The target is the ATP-binding protein of a chelated iron transporter from Gammaproteobacteria.

Target sequence: MAKIILEATDITFGHKTPLCLPISLRLQQGEVVAILGTNGRGKTTLLHTLVGILPKLSGSINCVKNIGYVPQHNTMSFDYLVLDVVLMGLSQRVGLFYEPTPEDEAHALALLMELGISHLAHMVFNHLSGGQQQLILLARALMSEADFIVLDEPTSALDLANQQIVLNFIAKLAKEQNKTVLFTTHDPYHAQLVADQCLLLLPEQQWLYAPVYEALQENRLERLYGLPLRCKTLEDDKKVIFPLFSVQR

Starting minibinder: MSEERKRLMEEYSEEFKEAVKRVKSPKLRRKFRFQFYYIMWEYENGFLTEEELEELMEELFEDIEEVVKQ

All structures and binding effects here are computed rather than measured, and they could be wrong.

Following F34Q and G46D, the complex is predicted to be less stable. The first replacement makes an aromatic position in the binder's second helix polar, and the second puts an acid in a loop. Neither this design nor the starting one docks convincingly, so contacts can't explain the difference.

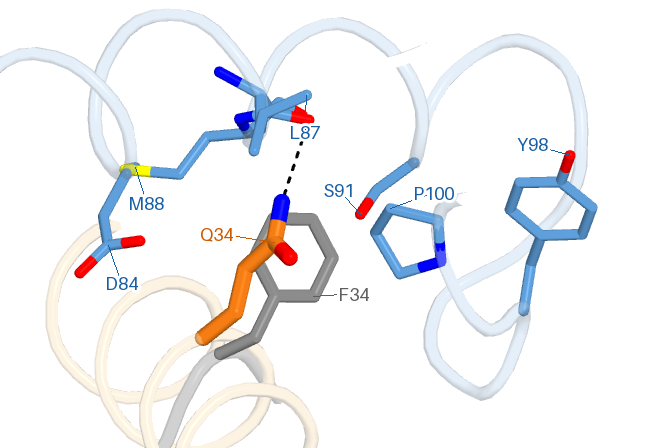
F34Q near target Asp84, Leu87, Met88 and Pro100, with the old side chain gray, the new one orange and target residues blue. Here and below, any dashes link polar atoms that lie close in one sampled model; a bond that most other predictions lack is treated as absent in the text.

For R30W with E59D, the predicted call is worse. The second helix trades a positive charge for a bulky ring, and an acid in the third gets shorter. There is still no reliable binding position to interpret, and the starting design remains the parent.

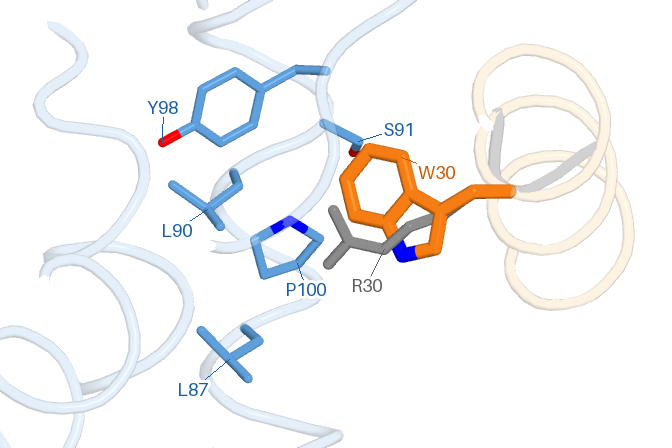
R30W near target Leu87, Leu90, Tyr98 and Pro100, with the old binder laid onto the new pose.

Next comes the design with K27R and Y38T, whose predicted binding is far stronger than the parent's. A well-defined complex appears, in which binder Arg27 forms a salt bridge with Glu99 in a target loop. Thr38, also in the second helix, only grazes the target's Met88, Ser91 and Leu96. Perhaps tyrosine was too bulky to let the helix settle there, though either replacement could be responsible. Both carry forward into the new parent.

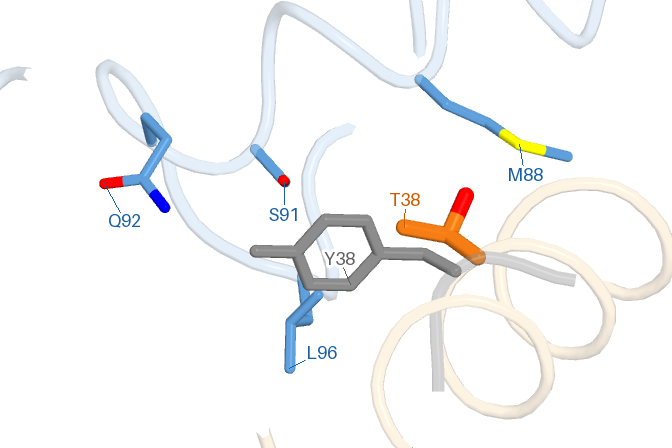
Y38T beside target Met88, Ser91, Gln92 and Leu96.

With F34K and E42M in place, the binder is expected to bind much worse. In the parent, Phe34 rests against the target's Asp84, Leu87, Met88 and Pro100, while Glu42 hydrogen-bonds to target Ser91 and touches Leu96. Now the docking becomes uncertain. Lysine is probably a poor match for that largely nonpolar patch, and methionine gives up glutamate's polar grip.

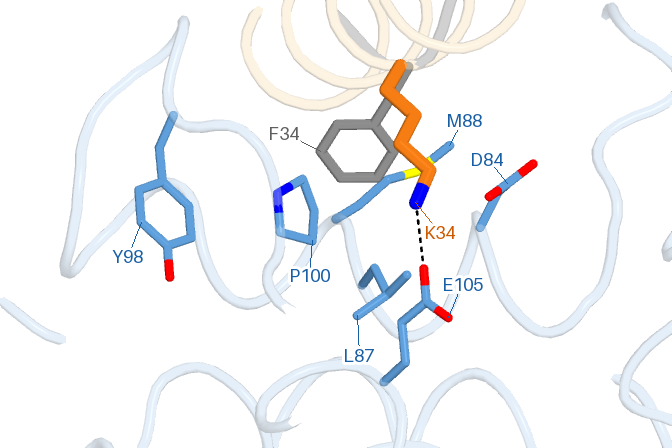
F34K among target Asp84, Leu87, Met88, Tyr98 and Pro100.

Modelled binding by the E42R and E59V design trails that of the parent. Arg42 still touches target Leu96 but hydrogen-bonds to the backbone of Ser91, and Val59 keeps the third helix's contact with target Phe97. The whole binder shifts, however: its Phe16 and Lys17 take over from Met9 and Ser13 against target Phe78, and its Arg30 pairs with target Asp84 as Phe34 loses that contact. The new arrangement apparently doesn't repay what it gives up.

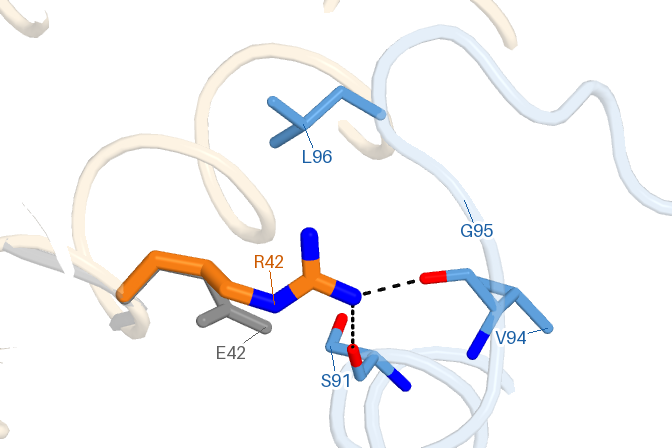
E42R near target Ser91, Val94, Gly95 and Leu96, with the old binder laid onto the new pose.

On this prediction, R27K and F34W would make binding weaker. Lys27 only brushes target Glu99, so the salt bridge is gone. Trp34 keeps the target's Leu87 and Pro100, reaches Leu96 and Tyr98, and hydrogen-bonds to the Leu87 backbone, but leaves Asp84 and Met88. Either loss could matter. The binder still docks with lysine at 27, which hints that Thr38 helped establish the complex.

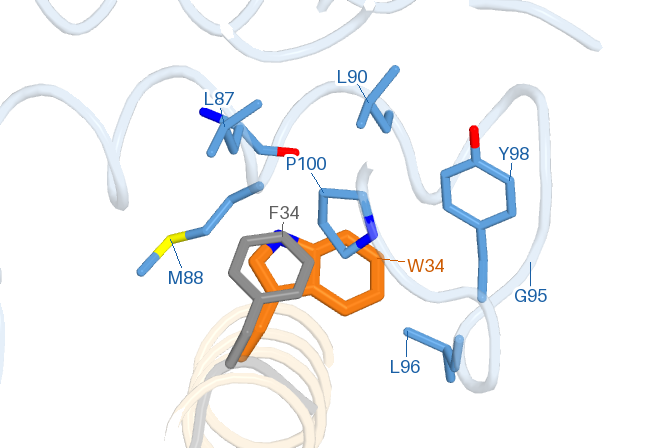
F34W among target Leu87, Met88, Leu96, Tyr98 and Pro100.

After F34A and E59S, the computed complex is far less stable. Both replacements shorten side chains that met the target: Phe34 at the patch around Leu87 and Met88, and Glu59 at Phe97. The binder no longer finds a dependable position, plausibly because alanine leaves empty most of the space the ring filled.

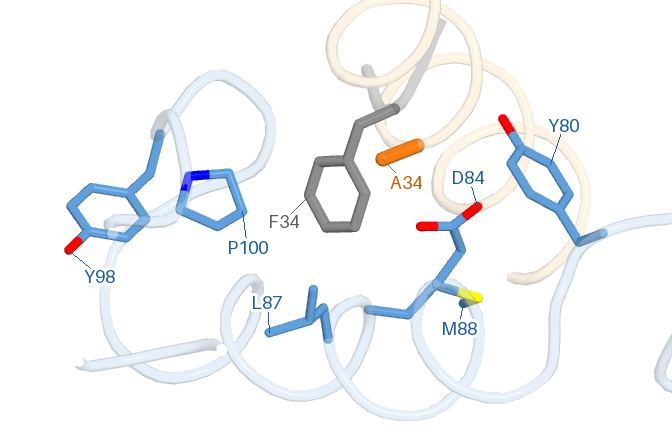
F34A near target Asp84, Leu87, Met88 and Pro100.

R30M with E42K gets a predicted verdict of much worse. Binder Arg30 had a salt bridge with target Glu105, which neutral methionine can't make, and Lys42 drops the hydrogen bond to target Ser91, hardly reaching it or Leu96. Binder Arg33 picks up a salt bridge with target Asp84, but Met9 comes off target Phe78 and Ile39 off Phe97. Losing polar anchors may loosen the surrounding packing too.

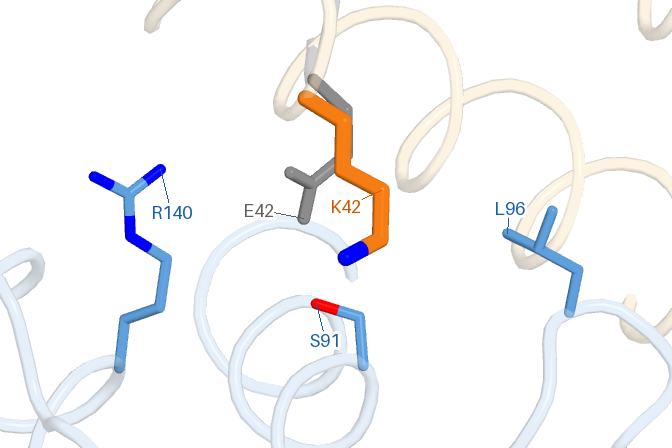
E42K near target Ser91, Leu96 and Arg140.

Now consider R27Y with I39L, where predicted binding is weaker than the parent's. Tyr27 lies against target Glu99 and hydrogen-bonds to it, but offers no opposite charge. Leu39 meets the target's Leu96 and Phe97 just as isoleucine did. The lost salt bridge is the more visible explanation, although leucine's different branching could also fit less well.

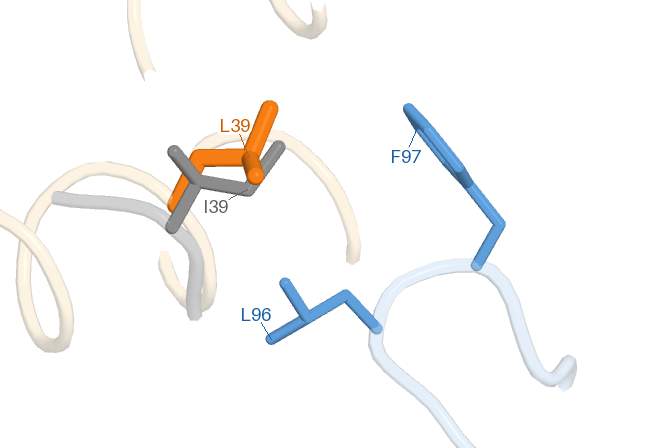
I39L against target Leu96 and Phe97.

Given R27Q and Q35R, the binder is predicted to bind far worse. The parent's Gln35 lies along target Phe97 and hydrogen-bonds to its backbone, while Arg27 holds Glu99 in the same loop. With both changed, no clear docking survives. Glutamine can't form the salt bridge, and arginine may be too long for the spot beside Phe97.

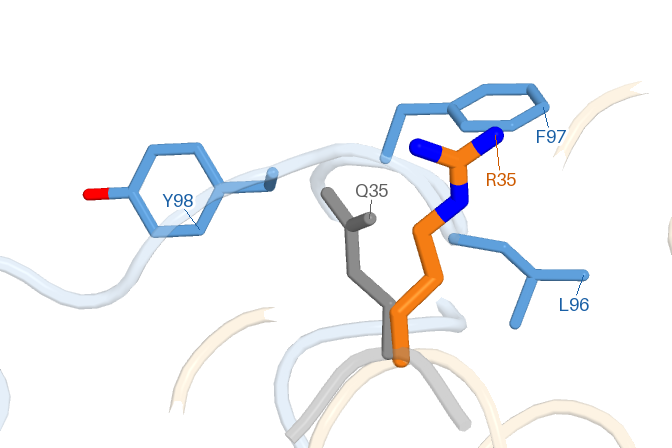
Q35R near target Leu96, Phe97 and Tyr98.

Predicted binding with K31M and L60K falls far behind the parent's. Binder Lys31 had leaned on target Glu99, and Leu60, in the third helix, on target Phe97. The binder's placement becomes unreliable. Removing a positive charge near an acid could hurt, as could putting one against an aromatic ring where leucine used to sit, and this design can't separate the two.

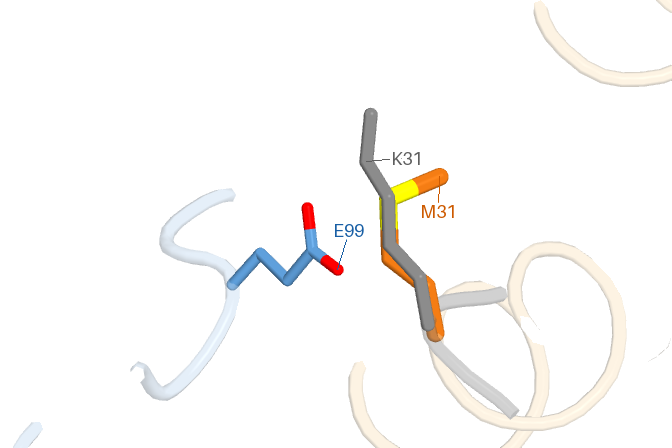
K31M beside target Glu99.

By this prediction, Q35L and E44L would weaken binding greatly. Binder Gln35 had its hydrogen bond to the backbone of target Phe97, and Glu44 bonded to both the side chain and the backbone of Ser77, in another target loop. Leucine side chains can make none of these bonds, which may be why the complex loses its definition.

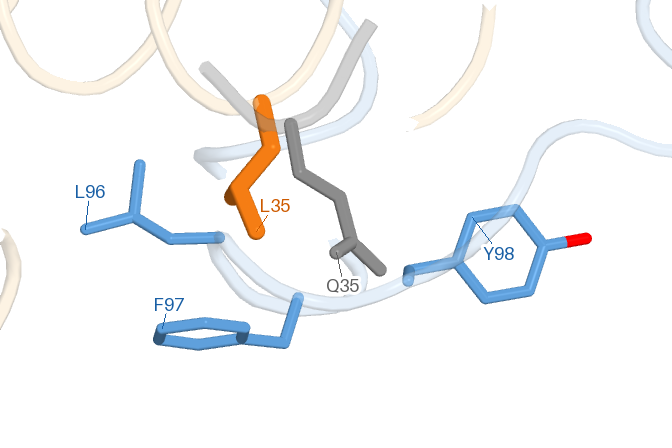
Q35L near target Leu96, Phe97 and Tyr98.

Following W41F and N45M, the modelled complex is far more stable. Phe41 keeps tryptophan's contacts with the target's Met76, Met88 and Arg140, adds Tyr80 and Val85, and makes a backbone hydrogen bond to Tyr80. Asn45 had no lasting contact, whereas Met45 reaches the target's Pro71 and Met76. Nearby, binder Glu42 gains a salt bridge with target Arg140, and Glu44 nestles against Met76 and Ser77. A smaller ring and a longer nonpolar neighbor seem to seat this end of the second helix more closely. This design becomes the parent.

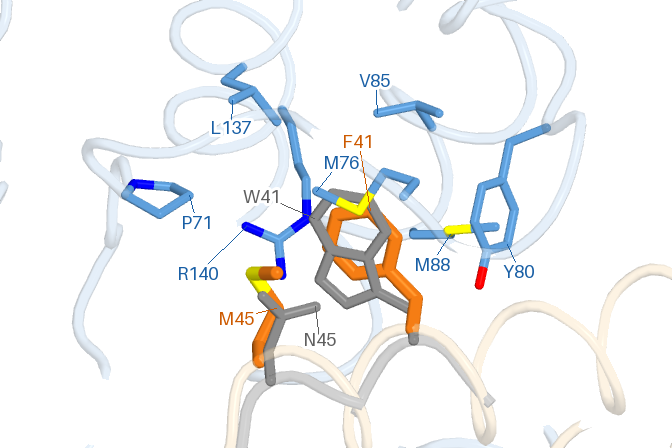
W41F and N45M among target Pro71, Met76, Tyr80, Val85, Met88 and Arg140.

For F34I with L56I, the computed call is far worse. Ile34 retains the target's Asp84 and Pro100 but misses Leu87 and Met88, while Ile56 touches target Leu96 and Phe97 as leucine did. Binder Ile39 also loses target Phe97, Phe41 loses Tyr80, and Glu42 loses its bridge to Arg140. Being nonpolar may not be enough at 34, where a short, branched side chain lacks the ring's reach.

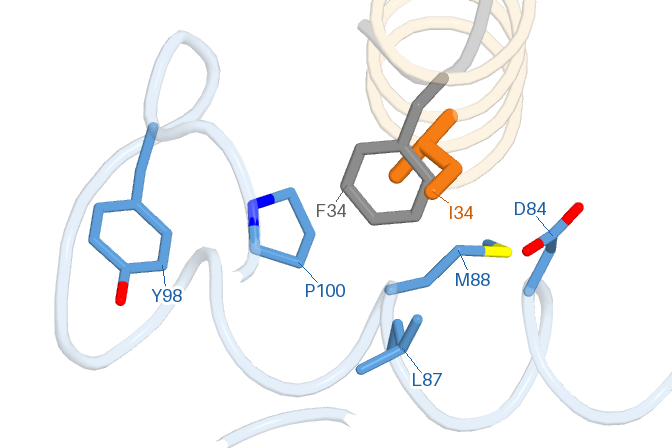
F34I near target Asp84, Leu87, Met88 and Pro100.

The design with F41W and E44A has weaker predicted binding than the parent. Trp41 touches everything phenylalanine did, plus the target's Phe125 and Leu137, but lacks the backbone hydrogen bond to Tyr80. Ala44 gives up the hydrogen bonds to target Ser77 and only skims Met76. The wider contact apparently can't make up for the lost bonds, though the cost can't be assigned to one replacement.

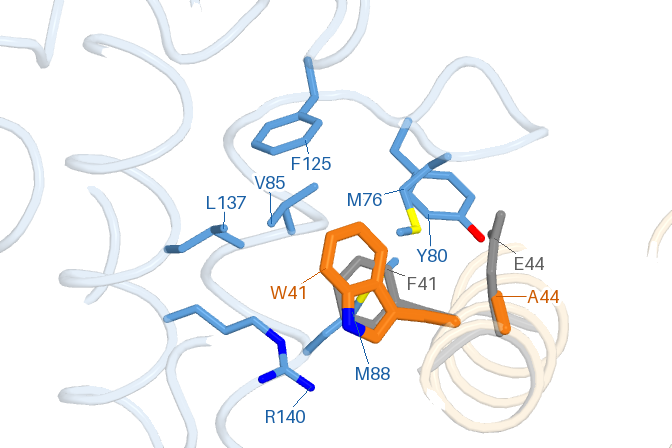
F41W and E44A with target Met76, Tyr80, Met88, Phe125, Leu137 and Arg140.

With K31M and Y37N, the binder is expected to bind better, and both replacements are kept. Met31 lies against target Glu99 as lysine did. Asn37 keeps tyrosine's contact with target Tyr80 but leaves Phe78, which binder Phe36 now touches. Binder Thr38 settles onto target Leu96 as Glu42 leaves it, and Gln35 loses its backbone hydrogen bond to target Phe97. Removing the bulky tyrosine may allow a better fit, but the contacts don't clearly explain the gain. Since K31M is tolerated here, L60K looks the likelier cause of the earlier setback, although the parent has changed since then.

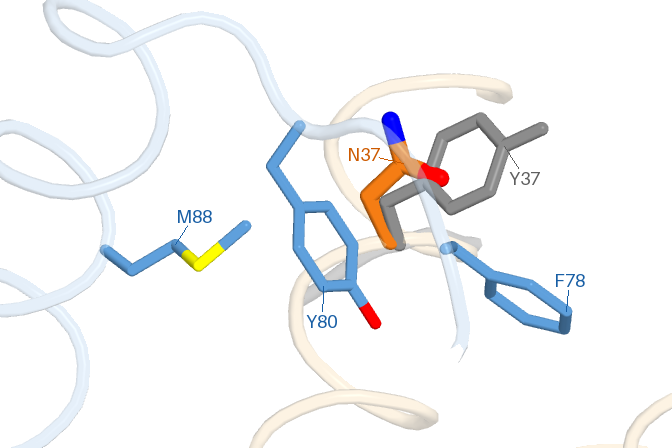
Y37N beside target Phe78, Tyr80 and Met88.

That last design is the best overall. It carries K27R, K31M, Y37N, Y38T, W41F and N45M, has a confidently modelled interface, and is predicted to bind far better than the start.

Final sequence: MSEERKRLMEEYSEEFKEAVKRVKSPRLRRMFRFQFNTIMFEYEMGFLTEEELEELMEELFEDIEEVVKQ

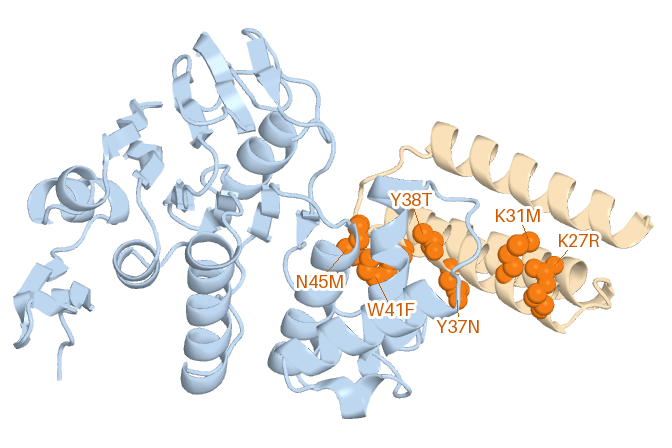
The whole final complex, with the target pale blue, the binder pale orange and side chains that differ from the start as orange spheres.

Because replacements came in pairs, the preferences at single positions are inferences. The predictions favor a binder whose second helix carries most of the interface, with phenylalanine at 34 against the target's Leu87, Met88 and Pro100, and at 41 against Met76, Tyr80, Val85 and Met88. They favor modest side chains at 37 and 38, such as asparagine and threonine, and methionine at 45 to reach target Pro71. Binder Ile39, Leu56 and Leu60 give nonpolar cover to target Phe97, with Gln35 and Glu59 alongside, while Met9, Ser13, Phe36 and Met40 surround target Phe78.

Around that packing, the predictions favor matched polar groups: arginine at 27 for target Glu99, glutamate at 42 for Ser91 and Arg140, and glutamate at 44 for Ser77. They argue against shrinking, enlarging or charging binder Phe34, putting a positive charge at 42 or 60, and swapping the hydrogen-bonding Glu44 for a nonpolar residue. On this target, a side chain's fit and polar partners appear to matter more than how much surface it touches.